Substitutions in a minibinder against archaeal ribosomal protein uS4

The binder covered a mostly helical patch on the small ribosomal subunit protein uS4 from Archaea. Two tryptophans, one in a loop and one in a helix, lay there among aliphatic, polar and charged side chains. All structures and binding effects described here were computed, not measured.

Target sequence: MGAPKRNRRKYDKPKDIWNLARIKADNALIAEYGLANMHELWKVQSEISRLRGNVRVLLSGSSSHDTSDKIIARMVKFGILENGATLEKVLDITPNAFLERRLQTVVFKKGLARTIKQARQLITHGFIAVNMKRVSIPGYMVTTAEDDKISYYKPIDINVNVKQPEAAKPESAEQEKAQPAEEAVAQ

Starting binder, with 64 residues and three helices: QSAAEIMDRFYARLQEGVEAGVDMEEFVDRLTAETQREIRAGGNEDVLREFDEFVAFFQREAEQ

Backbone model:
């Protein structure tokens, strides 16, 4: 009496999560948020899946309010949930909510970059600061306290409208490409 | 090859299968095994672990 059948084939929802609708939705998220690849999206989706699993356990068993408060506080810290949100609201969190809090997204939506792809380039080339400290990670999760502290780390050295003698100080060969503060702005 | 490149290629092949209308369960199983074999041949154990976690996440999601 072995395994009589694989439920995956006979379930009302067949195991075709890799269907056209899923592929289109995933590619749309990658394009909308300027992700480099499917790997970046997968990490967000996997984190949300893990978070939902933990919350379902907390809701169905004897709950530890310390653990529940920690989860809610983290989501509020990043602006994904509002103050006073319930644990049940965590189950409604979407990948979009997490992706909106990426530094890349925040830089773009604050108008520091003209496109989401330019935002990624500015961050990776070291033009962006959070709380006056350079951050080069596009996926850095911005807290609500940091929202008003996103700025350029390096001044714009295009002199057409602003006379500033910027002695660009490239730090490495890759940073020398960034002469380039003018090129990043011009793009 | 990096994990990102392998996952992108895997996803592109999935899209081709969907558009061709093949049996996706059989196709995904075959593509997964093929991809794992290629990673093993390259000796990239860290990449294999990431790929296996990637596949396991989607399999779990499909079974709910």
């Amino acid at each position: 009496m072995g395994a009589p059948k694989r439920n995956r084939r006979k379930y009302d929802k067949p195991k075709d999560i890799w269907n056209l609708a899923r592929i289109k939705a995933d590619n749309a998220l990658i394009a909308e948020y300027g992700l480099a690849n499917m790997h970046e999206l997968w990490k967000v989706q996997s984190e949300i899946s893990r978070l939902r699993g933990n919350v379902r356990v907390l809701l169905s068993g004897s709950s530890s309010h310390d653990t529940s408060d920690k989860i809610i506080a983290r989501m509020v810290k990043f602006g994904i949930l509002e103050n006073g949100a319930t644990l049940e609201k965590v189950l409604d969190i979407t990948p979009n909510a997490f992706l909106e809090r990426r530094l890349q997204t925040v830089v773009f939506k604050k108008g520091l970059a003209r496109t989401i792809k330019q935002a990624r380039q500015l961050i990776t080339h070291g033009f962006i600061a959070v709380n006056m400290k350079r951050v080069s990670i596009p996926g850095y999760m911005v807290t609500t306290a940091e929202d008003d502290k996103i700025s350029y780390y390096k001044p714009i050295d295009i002199n057409v409208n602003v006379k500033q003698p910027e002695a660009a100080k490239p730090e490495s060969a890759e940073q020398e490409k960034a002469q380039p503060a003018e090129e990043a702005v011009a793009q | 090859q990096s994990a990102a490149e392998i996952m992108d290629r895997f996803y592109a092949r999935l899209q081709e299968g969907v558009e061709a209308g093949v049996d996706m369960e059989e196709f995904v199983d075959r593509l997964t095994a093929e991809t794992q074999r290629e990673i093993r041949a390259g000796g990239n154990e860290d990449v294999l672990r990431e790929f296996d976690e990637f596949v396991a996440f989607f399999q779990r999601e499909a079974e709910q």

Binder helix 1 ran from the target's Asn37 and His39 to its Trp18 and Leu20. Helix 2 also met Trp18, while helix 3 stretched from the target's Trp42 to its Ile17. Each mutant was made from and compared with the template, meaning the best design up to that point.

1. Arginine 9 to lysine scored about level with the template and was not kept. Neither side chain at this helix 1 position had a steady contact with the target, and the swap preserved the positive charge.

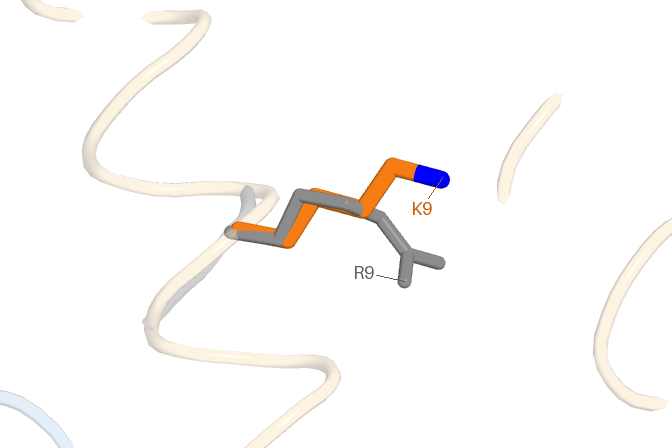
Arginine 9 to lysine, with the old binder laid onto the new pose, the old side chain gray and the new one orange; target residues, blue elsewhere, are too distant to draw. These views use one predicted model apiece and draw its polar contacts as dashes; the text follows the consensus of the predictions, so the two can differ.

2. Alanine 62 to leucine underperformed in silico and was dropped. The alanine, near the end of helix 3, had rested against the target's Ile17, whereas the mutant could not be placed with confidence. There may have been too little room beside that target loop for a larger side chain.

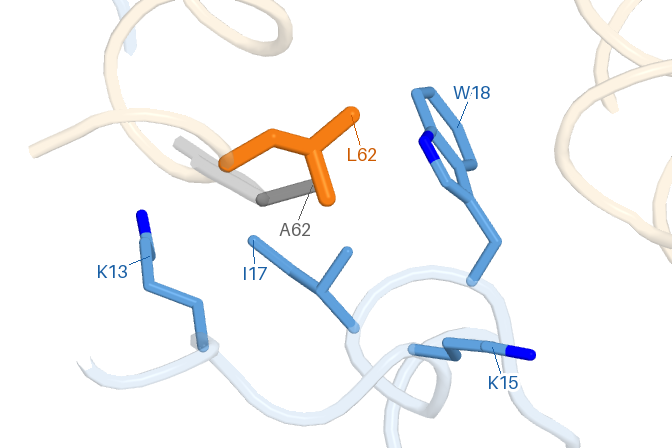
Alanine 62 to leucine, beside target Lys13, Lys15, Ile17 and Trp18.

3. Glutamine 64 to histidine left the modelled interaction essentially unchanged, so the template stayed. This was the binder's last residue, and neither version engaged the target consistently.

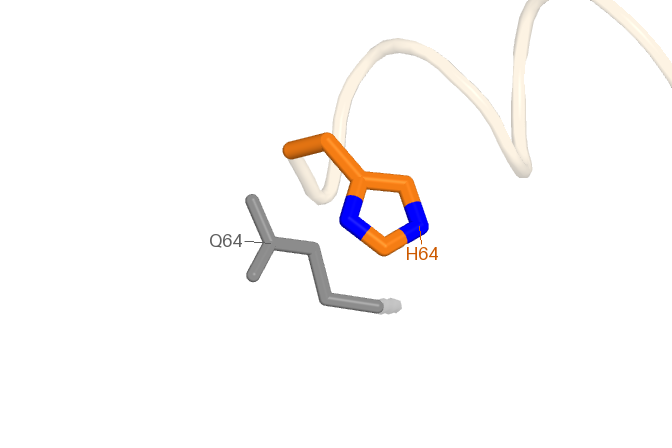
Glutamine 64 to histidine, with the old binder laid onto the new pose and no target residue within drawing range.

4. Tyrosine 11 to isoleucine, glutamate 50 to threonine and alanine 62 to glutamine were together strongly disfavored by the calculation and discarded. In the template, binder Tyr11 lay against target Trp18, Ile23 and Met38 and hydrogen-bonded to Asp26. Binder Glu50 only grazed His39, and Ala62 met Ile17. No reliable pose emerged. A shorter, branched isoleucine might have filled the ring's space poorly, but its effect was not isolated.

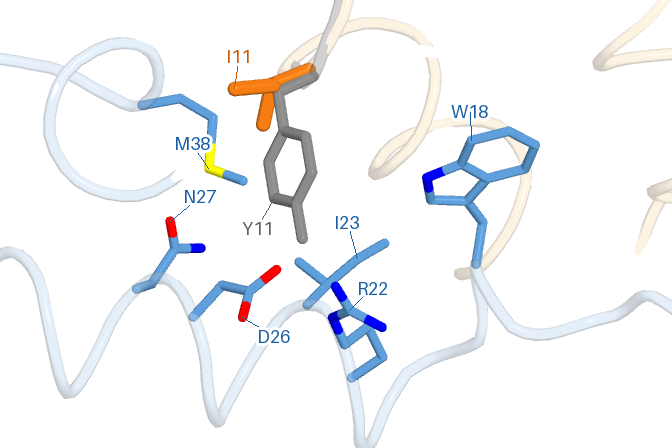
Tyrosine 11 to isoleucine, laid onto the earlier pose, among target residues including Trp18, Ile23, Asp26 and Met38.

5. Tyrosine 11 to phenylalanine scored about the same as the template, which kept its tyrosine. Removing the hydroxyl cost this helix 1 residue its hydrogen bond to target Asp26, but the ring still nestled against Trp18, Ile23 and Met38. This suggested that ring packing mattered more than the hydrogen bond.

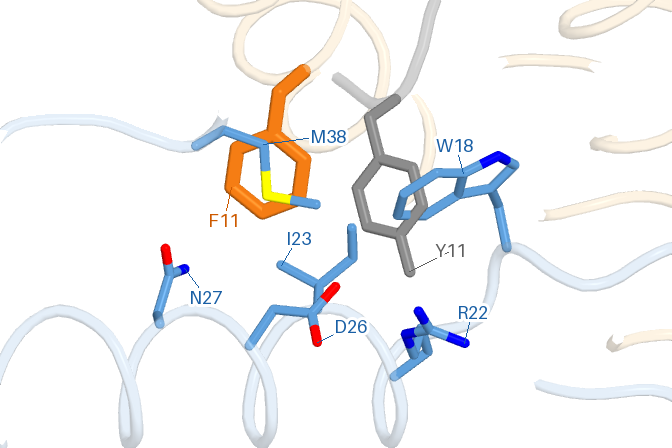
Tyrosine 11 to phenylalanine, with target neighbors including Trp18, Ile23, Asp26 and Met38.

6. Valine 28 to tyrosine was predicted to make little difference to binding and was not adopted. From helix 2, the tyrosine kept the valine's contact with target Trp18 and also reached Pro14. The contacts did not explain why that extra reach brought no gain.

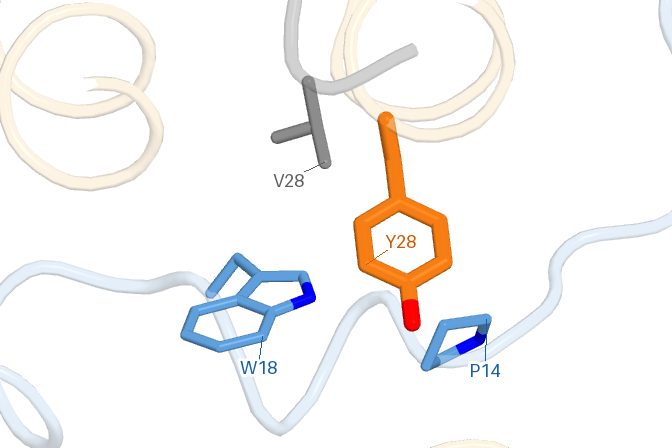
Valine 28 to tyrosine, next to target Pro14 and Trp18.

7. Leucine 14 to proline was predicted to weaken binding, and the leucine stayed. It had leaned on target Trp18, while the mutant had no dependable placement. Proline lacks the backbone amide hydrogen needed within a helix, so it probably distorted helix 1 as well as removing the leucine's packing.

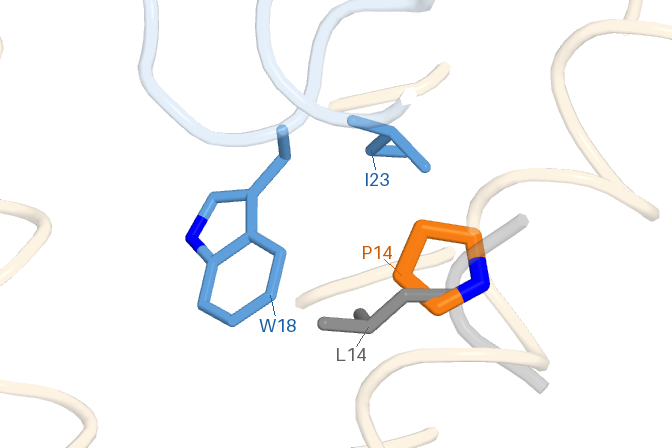
Leucine 14 to proline, near target Trp18 and Ile23.

8. Alanine 4 to serine, aspartate 8 to leucine and glutamate 63 to glutamine jointly scored below the template and were set aside. Binder Asp8, in helix 1, had touched target Asn37 and hydrogen-bonded to the Met38 backbone. Binder Ala4 had only brushed Asn37 and His39, and Glu63 the target's own Tyr11. Leucine's side chain cannot make that hydrogen bond, a plausible cause, though the accompanying changes and an uncertain pose left this unproven.

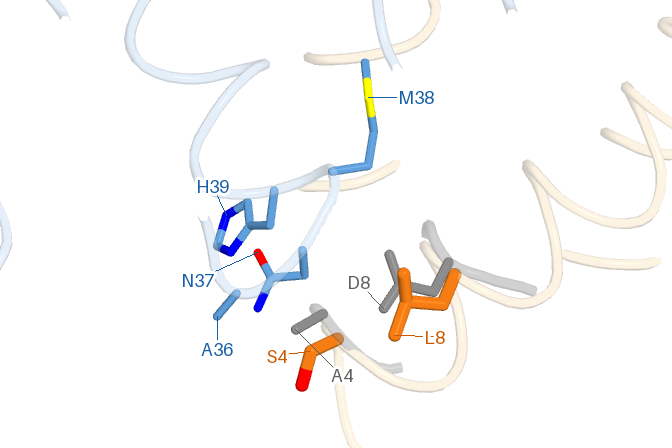
Aspartate 8 to leucine and alanine 4 to serine, laid onto the earlier pose beside target Ala36, Asn37, Met38 and His39.

9. Glutamine 59 to arginine outperformed the template in silico by a wide margin and replaced it. The glutamine, in helix 3, had made no lasting contact, and the arginine only skimmed target Ile17. Elsewhere, binder Gln15 gained a hydrogen bond to target Asn27. The binder may have settled a little differently, but these modest changes did not fully explain so large a gain.

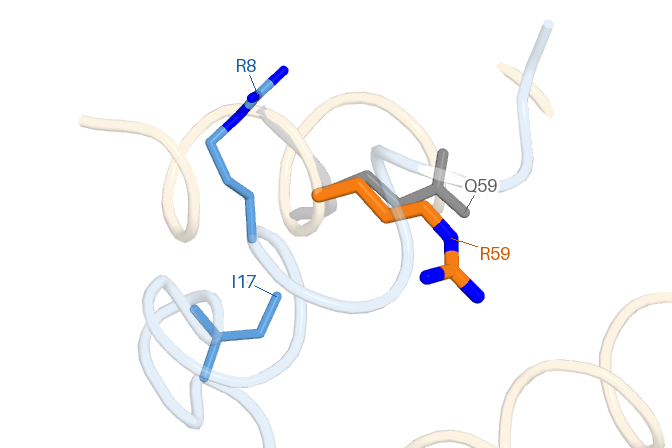
Glutamine 59 to arginine, with target Arg8 and Ile17.

10. With alanine 4 to phenylalanine, tyrosine 11 to phenylalanine and alanine 62 to isoleucine, the modelled interaction got much weaker, and none was kept. In the template, binder Ala4 met target His39, Tyr11 retained its packing and its bond to Asp26, and Ala62 met Ile17. The mutant's pose was unresolved. Phe11 alone had been tolerated on the earlier template, so added bulk at position 4 or 62 seemed the likelier cause.

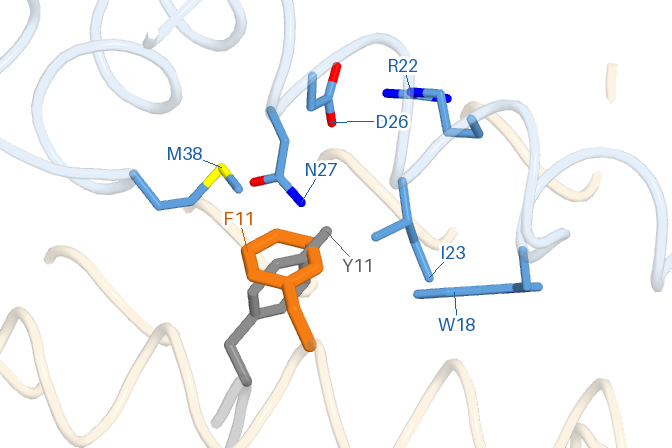
Tyrosine 11 to phenylalanine, surrounded by target Trp18, Arg22, Ile23, Asp26, Asn27 and Met38.

11. Isoleucine 6 to valine, valine 22 to alanine and phenylalanine 58 to leucine were together favored by the calculation, giving a new template. Binder positions 6, in helix 1, and 22, in a loop, had no steady target contact before or after. In helix 3, Phe58 had lain against target Trp18 and Arg22; Leu58 kept the former and made a backbone hydrogen bond to the latter. Binder Arg59 now reached Trp18, while binder Tyr11 lost Trp18, Val18 lost Ile23, and Glu61 lost its salt bridge to Arg22. The smaller leucine may have allowed useful repacking, but no substitution could be credited alone.

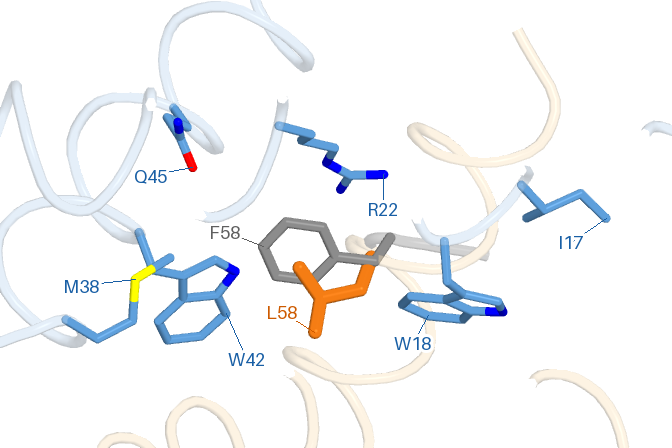
Phenylalanine 58 to leucine, among target residues including Ile17, Trp18, Arg22 and Trp42.

12. Phenylalanine 57 to serine scored far below the template and was rejected. The ring, on helix 3, had covered target Trp42, Gln45 and Ser46, and without it no convincing complex was modelled. A small polar serine presumably could not replace that broad packing surface.

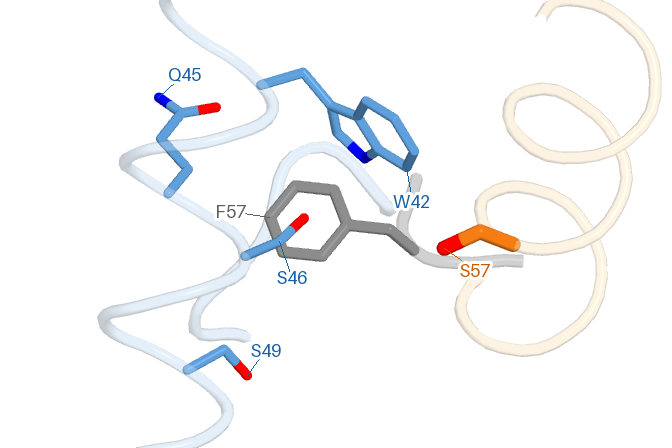
Phenylalanine 57 to serine, facing target Trp42, Gln45, Ser46 and Ser49.

13. Alanine 4 to proline was predicted to strengthen binding and was carried forward. In this template the alanine touched target Asn37, whereas the proline lay against both Asn37 and His39. Unlike position 14, this site was near the start of helix 1, where proline is usually accommodated well, so its ring probably added packing without disrupting the helix.

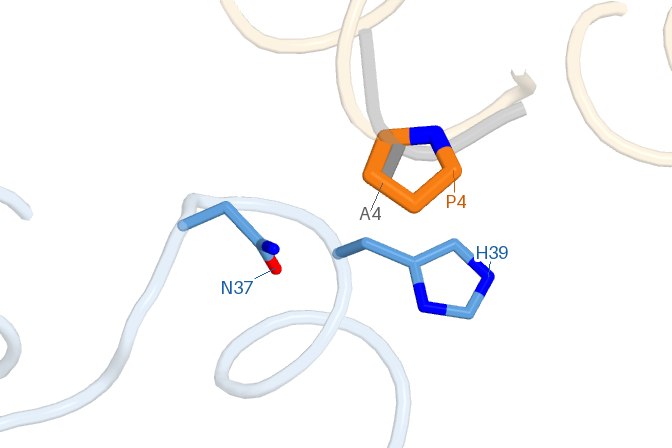
Alanine 4 to proline, beside target Asn37 and His39.

14. Proline 4 to threonine, methionine 7 to glutamate and glutamine 15 to leucine underperformed severely in silico as a set and were dropped. Along binder helix 1, Pro4 had contacted target Asn37 and His39, Met7 had met His39 and Trp42, and Gln15 had met Leu20 and Ile23. The mutant could not be positioned reliably. Burying a charge in methionine's place may have been costly, as may losing the proline, but the effects were not separated.

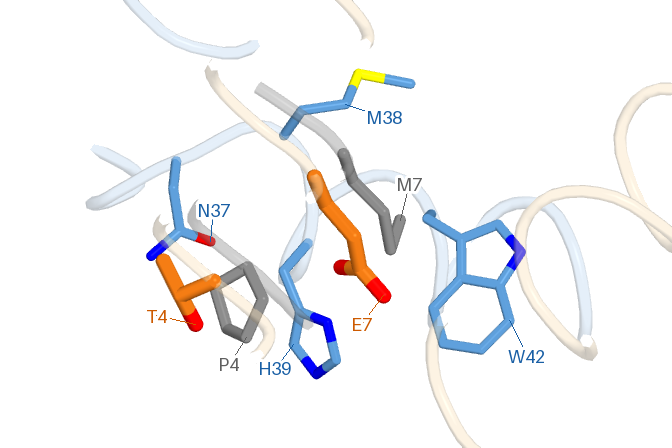
Methionine 7 to glutamate and proline 4 to threonine, with target Asn37, Met38, His39 and Trp42.

15. Alanine 3 to histidine, leucine 14 to valine and glutamate 50 to valine were jointly disfavored by the calculation, leaving the template in place. Binder His3 made fuller contact with target His39 than the alanine had, and Val14 still touched Trp18. On helix 3, Val50 met Trp42 but gave up the glutamate's hydrogen bond to His39 and salt bridge with Lys43. Those polar losses may have outweighed the new packing, although the other substitutions could also have contributed.

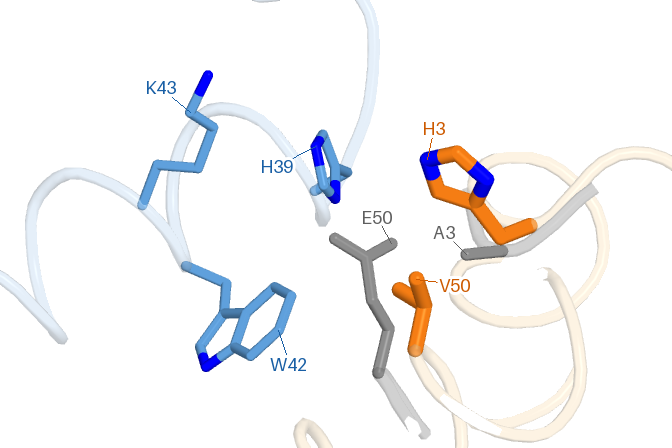
Glutamate 50 to valine and alanine 3 to histidine, near target His39, Trp42 and Lys43.

16. Arginine 59 to alanine made the modelled interaction far weaker, so the arginine was retained. It had rested against target Trp18, while the alanine had no stable contact. Together with the glutamine comparison, this suggested that arginine's reach, its positive charge or both mattered here.

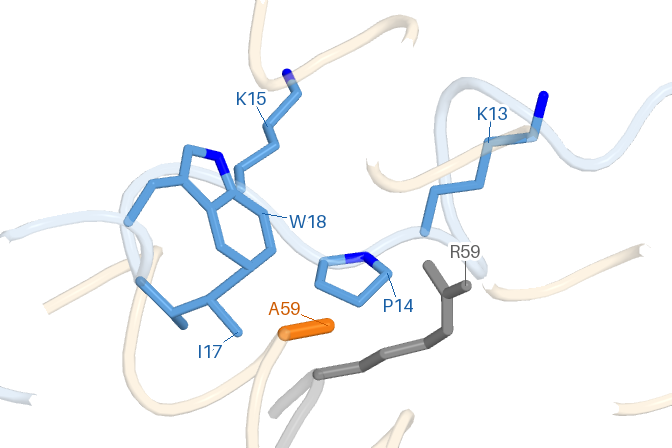
Arginine 59 to alanine, alongside target Lys13, Pro14, Lys15, Ile17 and Trp18.

The best design overall was mutant 13, which scored far above the start and had a confidently predicted interface. It carried alanine 4 to proline, isoleucine 6 to valine, valine 22 to alanine, phenylalanine 58 to leucine and glutamine 59 to arginine.

Final binder: QSAPEVMDRFYARLQEGVEAGADMEEFVDRLTAETQREIRAGGNEDVLREFDEFVAFLRREAEQ

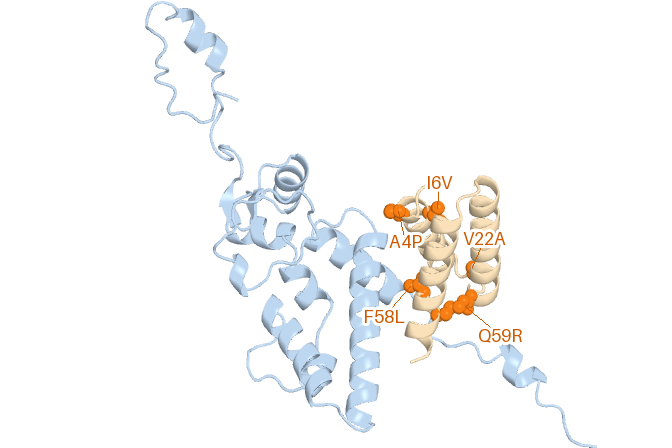
The whole final complex, with the target pale blue, the binder pale orange and side chains that differ from the start as orange spheres.

For this target, the predictions favored covering both tryptophans. Target Trp18 was surrounded by the binder's hydrophobic Leu14, Val18, Met24, Val28 and Leu58, plus Arg59, while Trp42 was met by Met7, Glu53, Phe54 and Phe57. Single substitutions gave the clearest support to a long, cationic arginine at binder position 59, a large hydrophobic ring at 57 and proline at 4. Position 11 accepted either tyrosine or phenylalanine, and 62 did best as a small alanine. Acidic residues at 8 and 50, bonding to the target's Met38 backbone and to its His39 and Lys43 respectively, also looked useful, though only on evidence from combined mutants.

The predictions argued against proline in the middle of helix 1, small side chains at 57 or 59, bulk at 62 and, less certainly, a charge at 7. Single swaps at 9 and 64, away from the interface, offered no computed advantage.